# Antibody variants against an Aeromonadaceae phage tail protein

Target, a phage tail protein from Aeromonadaceae (possibly a single domain): MKEATIICDALLEKLASVTSLSDEEQICDSDPQIDQHTPLPLAHFRELSEGKPERRGREWKRTRNIQVDLYQPASAGRAGRDQLLSEVLAALVPSTAGIPLPGTSLLTIAVGNINLEPEEVGSDTLLTSIQFSLTYTASL

Starting antibody Fv, numbered sequentially along each chain: VH: QITLKESGPTLVKPTQTLTLTCTVSGFSRTDYSVNWIRQPPGKALEWLGVIWDDGNAYYNAAFMSRLTITKDNSKNQVVLTMNNMDPVDTATYYCARVSKLASRKLMKYWGQGTLVTVSS VL: DIQMTQSPSSLSASVGDRVTITCKASQDVDDELAWYQQKPGKAPKLLIFDAFLAPNGVPDRFSGSGYGTDFTFTISSLQPEDIATYFCQQVLSYPRTFGQGTKLEIK

This is the structural model for those sequences.
């Protein structure tokens, strides 16, 4: 699915536009294995699943479900968590009508569940998880 | 912040072996590849080869008979060895690392380059 | 090997002009095409990958398009700091061949 690959590559670059995530080592698409040397904040871009394709005329409408996991130091607190969350949403979700990523077949980005689970008691790391649904067109 | 620096001799006599070292500095927790590229004065860039973290190397066929790229992960160093140098091999030699975000095939991080002159 | 041919080999333009550079591959490279900027005495800098995507931090005036064998790089409004040589590179297969370069000068 070339269309989905291009869309995900474009979203990774948009994620890198967030000032506090501008070092590419702060963004990963594989298990980050967080330790004391890991640069925080860190974003883990995850591709979870793809929904059932729907025929739309000569093309197929497809949905790819992704998740962005945000890791921050516990010292960031509620304010730091909410600030990074807002910045990531602003980077990935366009505020205006139109094509979200010009030049790609992406139709919409929909924000799904946002999980603000606290880390375990005594943990040094906050985790925020944001689900997105990417609706795009492709030929089979 | 990832940086790369080429080091080695700047003058080599014909038939001698060139050895250049690329030192990669900065934080990196993921696999990366290091490419070697050269640019003769006033001419186009020539891709020489690449080595991946697993030690697999791929070479431009035009140089394959005299080119070796090796990696010492404990020192974050990549070494280019080119045998039987000729004056036509005079060029600026670059090492470059791929970006893990930009398709992982594209050289986002480049060293400053080192000019190697091959002459008697 | 896949040969990359750029056109023109050099050009001169005024600040504010729209500049277009083309790159032609000897074989189909899909969208596996990058554009680099190289200023005198400096290493190349990646501006465009996947034919039309830009890394974070690259100014919006730089754009790319194309698929297959014919590719275009555009500067929408030329700035004084854009004096450089521009290269395309195919990254579909080894060797990762470069175009011969296009030298851009400002009048």
């Amino acid at each position: 699915m070339k269309e989905a690959t291009i869309i995900c590559d474009a979203l990774l670059e948009k994620l890198a536009s967030v000032t506090s995530l501008s070092d590419e080592e702060q963004i990963c698409d594989s298990d980050p294995q967080i330790d004391q040397h890991t640069p925080l904040p860190l974003a883990h871009f995850r591709e979870l699943s793809e929904g059932k394709p729907e025929r739309r005329g000569r093309e197929w409408k497809r949905t790819r479900n992704i998740q962005v996991d945000l890791y921050q130091p516990a010292s960031a607190g509620r304010a730091g968590r909410d600030q990074l969350l807002s910045e990531v949403l602003a980077a990935l979700v366009p505020s205006t009508a139109g094509i979200p990523l010009p030049g790609t077949s992406l139709l919409t980005i929909a924000v799904g569940n946002i999980n603000l689970e606290p880390e375990e008691v005594g943990s040094d790391t906050l985790l925020t998880s944001i689900q997105f649904s990417l609706t795009y067109t492709a030929s089979l | 912040q990832i940086t790369l620096k080429e080091s080695g001799p700047t003058l080599v006599k014909p038939t001698q072996t060139l050895t250049l070292t690329c030192t990669v500095s900065g934080f990196s927790r993921t696999d990366y590849s290091v490419n070697w590229i050269r640019q003769p004065p006033g001419k186009a860039l020539e891709w020489l080869g690449v080595i991946w973290d697993d030690g697999n190397a791929y070479y431009n066929a035009a140089f394959m008979s005299r080119l070796t790229i090796t990696k010492d992960n404990s020192k974050n160093q990549v070494v280019l060895t080119m045998n039987n140098m000729d004056p036509v091999d005079t060029a600026t030699y670059y090492c470059a690392r791929v970006s893990k975000l930009a398709s992982r095939k594209l050289m986002k991080y480049w060293g400053q380059g080192t000019l190697v002159t091959v002459s008697s | 090997d896949i040969q990359m041919t750029q056109s023109p080999s050099s050009l001169s333009a005024s600040v504010g002009d729209r500049v277009t550079i083309t790159c032609k591959a000897s074989q189909d490279v899909d969208d596996e095409l990058a554009w680099y900027q190289q200023k005198p005495g400096k290493a190349p800098k990646l501006l465009i990958f996947d034919a039309f995507l830009a890394p974070n931090g690259v100014p919006d005036r730089f754009s790319g398009s194309g698929y297959g064998t014919d590719f275009t790089f555009t500067i929408s409004s030329l700035q004084p700091e854009d004096i450089a040589t521009y290269f395309c590179q195919q990254v579909l297969s080894y060797p990762r061949t470069f175009g011969q370069g296009t030298k851009l000068e400002i009048k």

All structures and binding outcomes here were computed, and none was measured.

## Step 1

Heavy-chain S99D, R104I and K108R altered CDR-H3 of the starting design, the first parent, which could not be placed reliably enough to assign contacts. Relative to the parent, they weakened the predicted association. The variant's placement was also uncertain, so contacts offered no explanation.

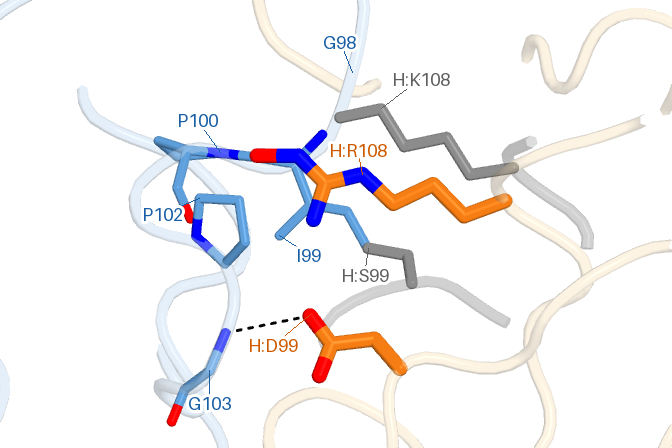
Heavy-chain K108R and S99D are overlaid near target Ile99, Pro100 and Pro102, with old side chains gray, new ones orange and target residues blue. These views use one predicted model apiece and draw its polar contacts as dashes; the text follows the consensus of the predictions, so the two can differ.

## Step 2

Light-chain D50K and L53I changed CDR-L2 of the same parent, whose contacts were unknown. With this pair, engagement was predicted to be impaired. Again no trustworthy pose emerged to suggest why.

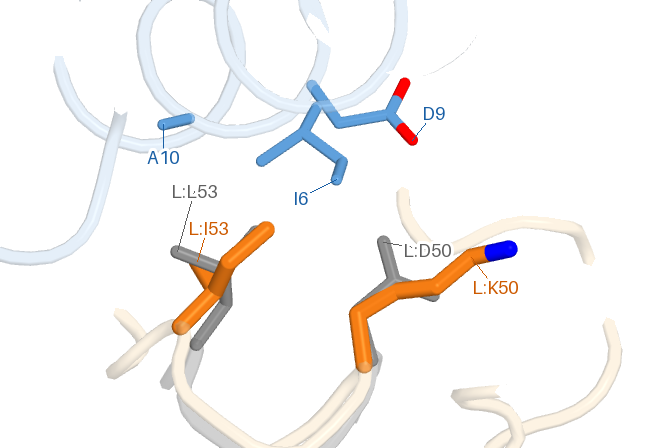
Light-chain D50K and L53I appear with target Ile6, Asp9 and Ala10.

## Step 3

Heavy-chain K100T and light-chain D31Y replaced charged residues in CDR-H3 and CDR-L1, neither with assignable contacts. The variant's modelled hold was far stronger, and it became the parent.

Heavy-chain Thr100 hydrogen-bonded to target Glu24 through backbone and side chain, while light-chain Tyr31 rested against target Ile6. A compact polar residue and an aromatic ring plausibly suited these acidic and nonpolar partners, respectively, but their contributions could not be separated.

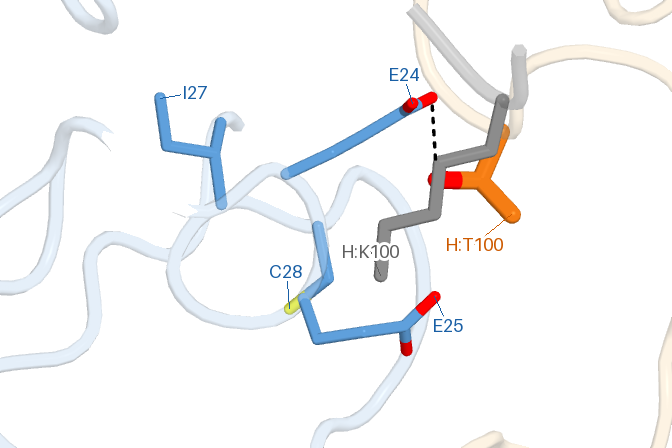
Heavy-chain K100T appears with target Glu24, Glu25, Ile27 and Cys28.

## Step 4

Heavy-chain R29M and L101R accompanied light-chain D30E. Heavy-chain Arg29 had hydrogen-bonded to the target Glu25 backbone, and light-chain Asp30 had formed a salt bridge with target Lys2. Heavy-chain Leu101 had lain against target Glu24 and Ile27, its backbone bonding to the glutamate.

Predicted affinity turned out far lower, and the parent stayed. The variant had no reliable pose. Putting a charge against nonpolar target Ile27 was one possible cause.

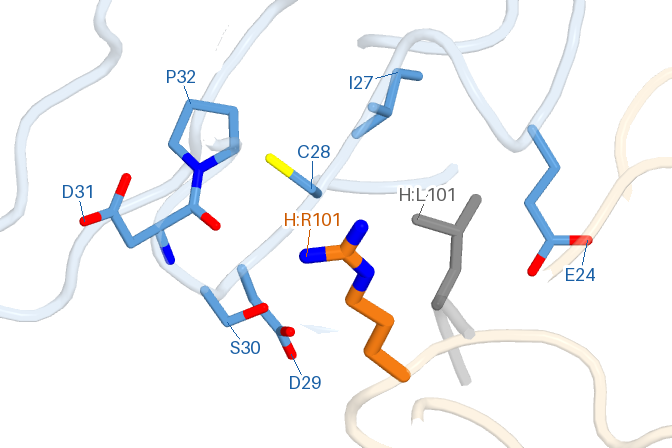
Heavy-chain L101R is overlaid on the parent's pose near target Glu24, Ile27 and Cys28.

## Step 5

Heavy-chain A102L came with light-chain D30N and P55N. The alanine had grazed target Asp9, the aspartate had paired with target Lys2, and the proline had brushed target Glu13. Together, the substitutions greatly weakened the computed association and were dropped.

Heavy-chain Leu102 and light-chain Asn55 made only marginal contacts, light-chain Asn30 had no steady partner, and light-chain Asn56 left target Ser17. The bulkier leucine may have fitted CDR-H3 poorly, although it was not tested alone.

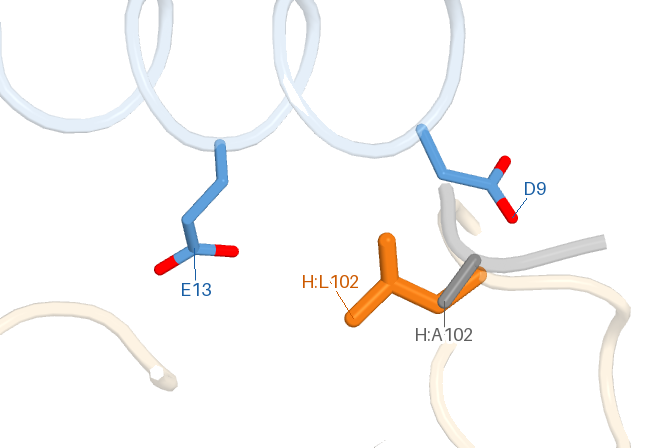
Heavy-chain A102L appears with target Asp9 and Glu13.

## Step 6

Heavy-chain T100I and Y109R replaced hydrogen-bond partners of target Glu24, while light-chain L53R replaced a leucine seated on target Asp9 and Ala10. Engagement was predicted to be severely impaired, so the parent remained.

The variant could not be placed with confidence. Arginine might seem suited to these acidic neighbors, but the close fit of the tyrosine and leucine perhaps mattered more.

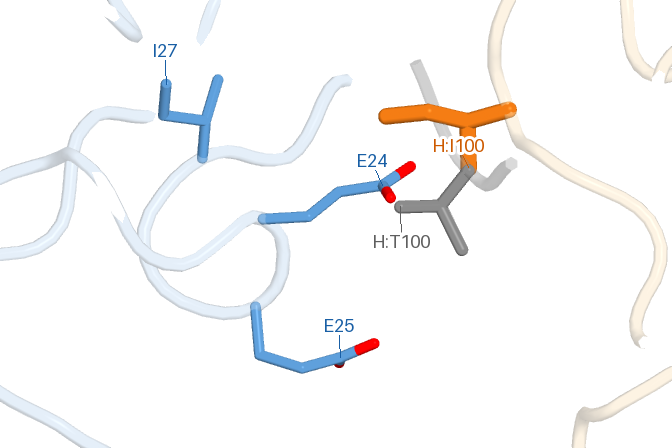
Heavy-chain T100I is overlaid on the parent's pose near target Glu24, Glu25 and Ile27.

## Step 7

Light-chain F52V shrank a CDR-L2 residue that had pressed against target Ile6, Gly103 and Thr104. The variant's predicted hold was stronger, making it the parent.

Light-chain Val52 only skimmed target Ile6 and Gly103. Light-chain Tyr31 gained contact with target Thr5, and light-chain Asn56 hydrogen-bonded to the target Glu13 backbone, although polar links to target Lys2 and a backbone bond to target Glu24 disappeared. Removing the ring may have let the light chain settle better against the helical surface.

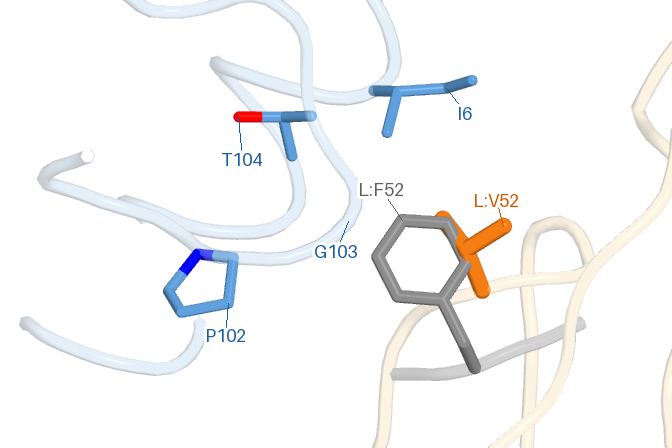
Light-chain F52V appears with target Ile6, Gly103 and Thr104.

## Step 8

Heavy-chain R97K changed a CDR-H3 residue in faint contact with target Glu24. Computed affinity turned out essentially unchanged, and the parent was kept. Heavy-chain Lys97 formed a salt bridge with that glutamate, which heavy-chain Phe27 now also touched. Either positive side chain apparently served.

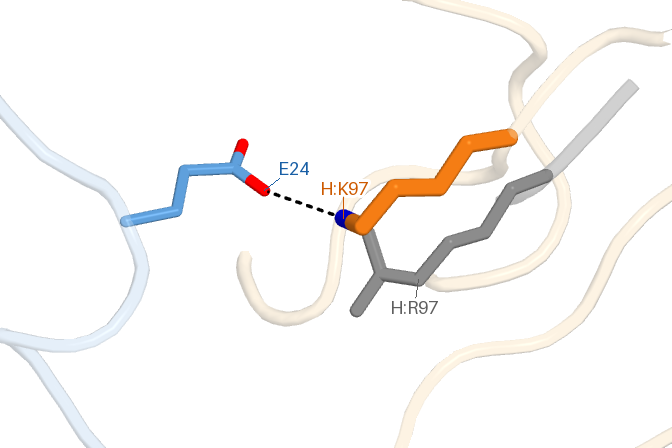
Heavy-chain R97K appears with target Glu24.

## Step 9

Heavy-chain Y109E and light-chain F49N replaced aromatic residues. The tyrosine had leaned on and hydrogen-bonded to target Glu24, while the framework phenylalanine had lain against target Glu13. Relative to the parent, the pair sharply weakened the predicted association and was discarded.

Heavy-chain Glu109 sat close to target Glu24, heavy-chain Thr100 lost its packing there, and light-chain Asn49 made no lasting contact. Charge repulsion and lost aromatic packing were both plausible causes.

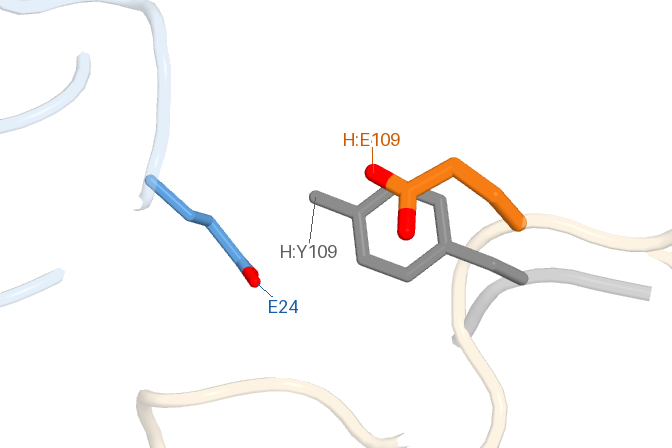
Heavy-chain Y109E appears with target Glu24.

## Step 10

Heavy-chain F27L and S28G altered CDR-H1, where the phenylalanine had rested on target Glu25 and the serine had hydrogen-bonded to it. Engagement was predicted to be roughly preserved, and the parent stayed.

Heavy-chain Leu27 scarcely reached that glutamate, but heavy-chain Gly28 kept the backbone hydrogen bond. Such a bond needs no side chain, which may explain the tolerance.

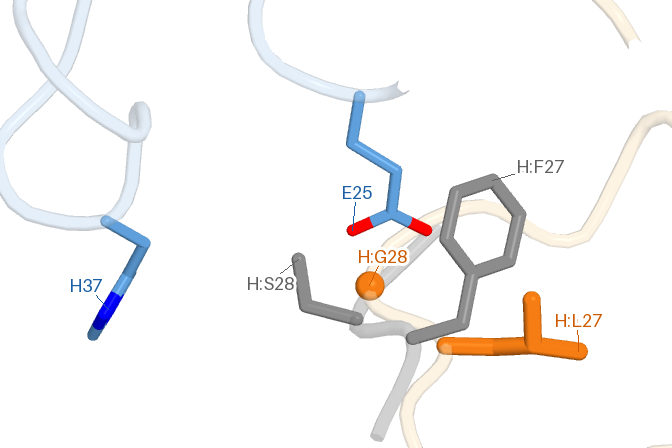
Heavy-chain F27L and S28G appear with target Glu25 and His37.

## Step 11

Heavy-chain R29L and light-chain A54P changed residues that had lightly touched target Glu25 and Glu13, respectively. The variant's modelled hold was weaker, and it was set aside.

Heavy-chain Leu29 had no stable contact, and light-chain Pro54 still grazed target Glu13. Light-chain Phe49 reached target Asp9, but light-chain Asn56 lost its bond to the target Glu13 backbone. Proline may have constrained CDR-L2, or the arginine's charge may have helped near the acidic loop.

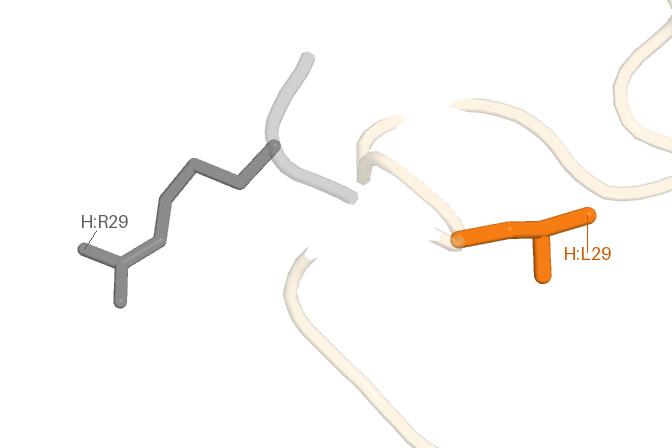
Heavy-chain R29L is shown in overlay, with no target residue close enough to draw.

## Step 12

Heavy-chain T100N replaced the threonine that had nestled against target Glu24 and hydrogen-bonded to it. Predicted affinity came out about the same, leaving the parent in place. Heavy-chain Asn100 kept the packing but bonded to target Glu25 instead, apparently an even trade.

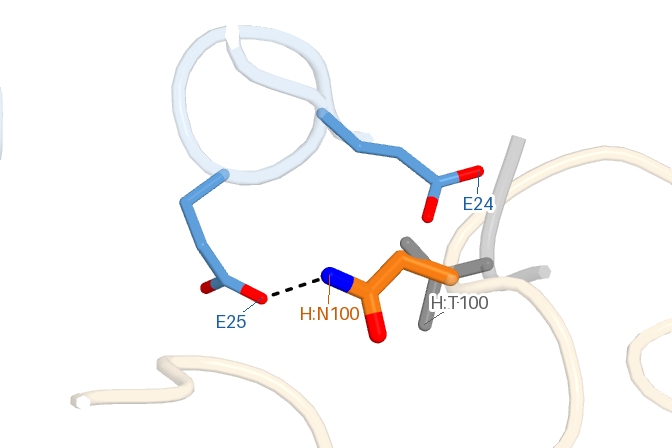
Heavy-chain T100N appears with target Glu24 and Glu25.

## Step 13

Heavy-chain R29L and L101D joined light-chain L53K. The arginine had brushed target Glu25, heavy-chain Leu101 had contacted target Ile27, and light-chain Leu53 had spanned target Ile6, Asp9 and Ala10. The combination greatly weakened the modelled association and was not kept.

No dependable pose remained. As in steps 4 and 6, charge had replaced a well-packed leucine, suggesting that these sites preferred nonpolar side chains.

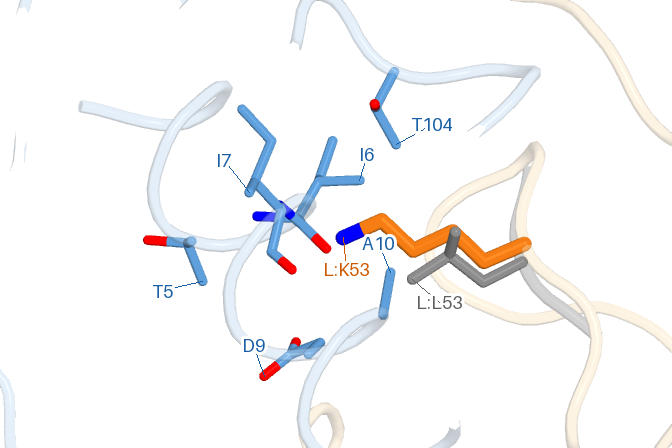
Light-chain L53K is overlaid on the parent's pose near target Ile6, Asp9 and Ala10.

## Step 14

Heavy-chain T100I and A102G accompanied light-chain L92D. The threonine had bonded to target Glu24, the alanine had grazed target Asp9, and the CDR-L3 leucine had lacked a steady partner. Engagement was predicted to be enhanced, and the variant became the parent.

Heavy-chain Ile100 retained the packing and backbone bond to target Glu24, although heavy-chain Tyr109 lost its hydrogen bond there. The heavy-chain Gly102 backbone bonded to target Asp29, while light-chain Asp92 found no partner. Glycine's flexibility may have allowed the new bond, but no substitution was isolated. Isoleucine's tolerance here also pointed toward the arginines as the trouble in step 6.

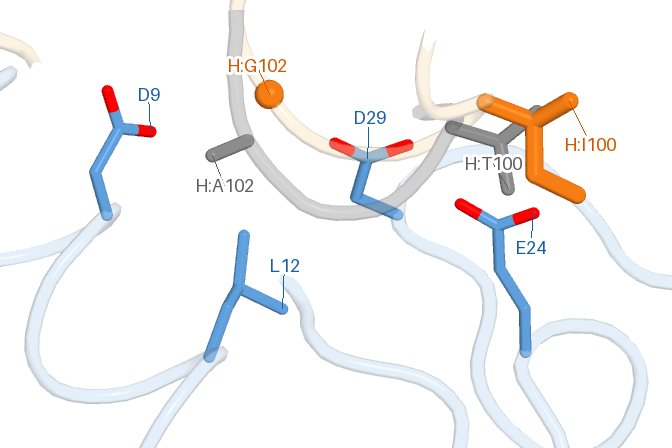
Heavy-chain T100I and A102G appear with target Asp9, Leu12, Glu24 and Asp29.

## Step 15

Heavy-chain L101G and R104S removed a leucine lying across target Glu24, Ile27 and Cys28 and an arginine salt-bridged to target Asp29. The variant's computed hold was far weaker, so the parent stood.

Heavy-chain Gly101 only skimmed target Asp9 and Leu12, and heavy-chain Ser104 made no steady contact. Heavy-chain Tyr109 regained its hydrogen bond, but heavy-chain Gly102 and light-chain Asn56 lost bonds to target Asp29 and Glu13, respectively. Losing packing and charge pairing together probably loosened CDR-H3 from the target loop.

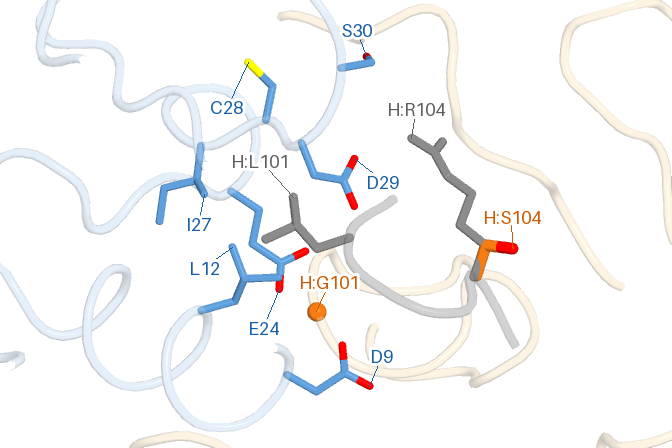
Heavy-chain L101G and R104S appear with target Glu24, Ile27, Cys28 and Asp29.

## Step 16

Heavy-chain S28G and G102A changed residues that had hydrogen-bonded to target Glu25 and Asp29, respectively. Predicted affinity turned out lower, and the parent was retained.

Heavy-chain Gly28 kept its backbone bond, whereas heavy-chain Ala102 lost its own and merely brushed target Glu13. Heavy-chain Tyr109 again bonded to target Glu24, but heavy-chain Phe27 left target Glu25, and target Glu13 lost polar links to heavy-chain Lys108 and light-chain Asn56. Since S28G had been tolerated in step 10, alanine's added methyl group was the likelier cause.

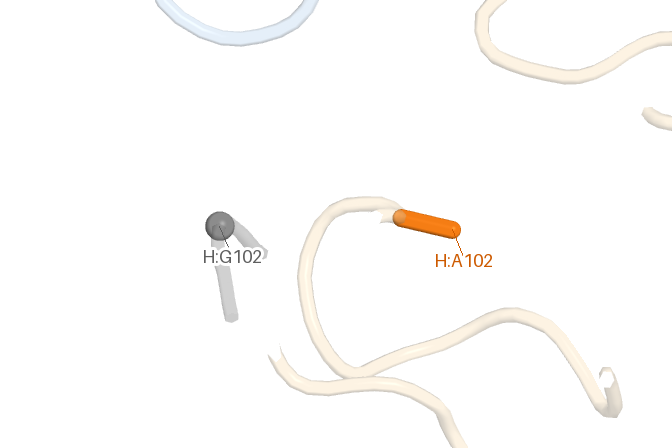
Heavy-chain G102A is shown in overlay, with no target residue close enough to draw.

## What the predictions favored

The step 14 variant ranked best overall, with predicted binding far stronger than the start's. It carried heavy-chain K100I and A102G and light-chain D31Y, F52V and L92D.

Final design: VH: QITLKESGPTLVKPTQTLTLTCTVSGFSRTDYSVNWIRQPPGKALEWLGVIWDDGNAYYNAAFMSRLTITKDNSKNQVVLTMNNMDPVDTATYYCARVSILGSRKLMKYWGQGTLVTVSS VL: DIQMTQSPSSLSASVGDRVTITCKASQDVDYELAWYQQKPGKAPKLLIFDAVLAPNGVPDRFSGSGYGTDFTFTISSLQPEDIATYFCQQVDSYPRTFGQGTKLEIK

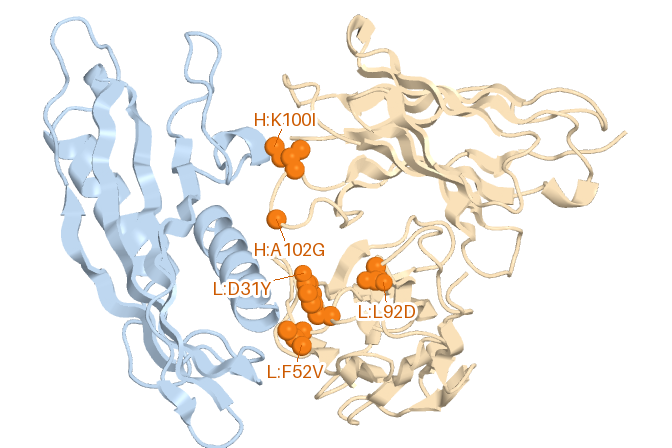
The final complex shows the target in pale blue, the binder in pale orange and side chains that differ from the start as orange spheres.

The predictions favored a CDR-H3 that combined packing with charge pairing. Heavy-chain Arg97, Ser99, Ile100 and Tyr109 surrounded target Glu24, with lysine tolerated in place of the arginine, and threonine or asparagine also workable at heavy-chain position 100. Nonpolar heavy-chain Leu101 covered target Ile27 and Cys28, flexible heavy-chain Gly102 and positive Arg104 held target Asp29, and heavy-chain Lys108 paired with target Glu13.

Along the target's helical surface, the preference was for aromatic light-chain Tyr31 and Phe49, aliphatic light-chain Leu53, compact light-chain Val52 and hydrogen-bonding light-chain Asn56.

The predictions disfavored charge at heavy-chain positions 101 and 109 or light-chain position 53, and bulk at heavy-chain position 102 or light-chain position 52. Only the last was tested alone, and the rest were inferred from combined substitutions.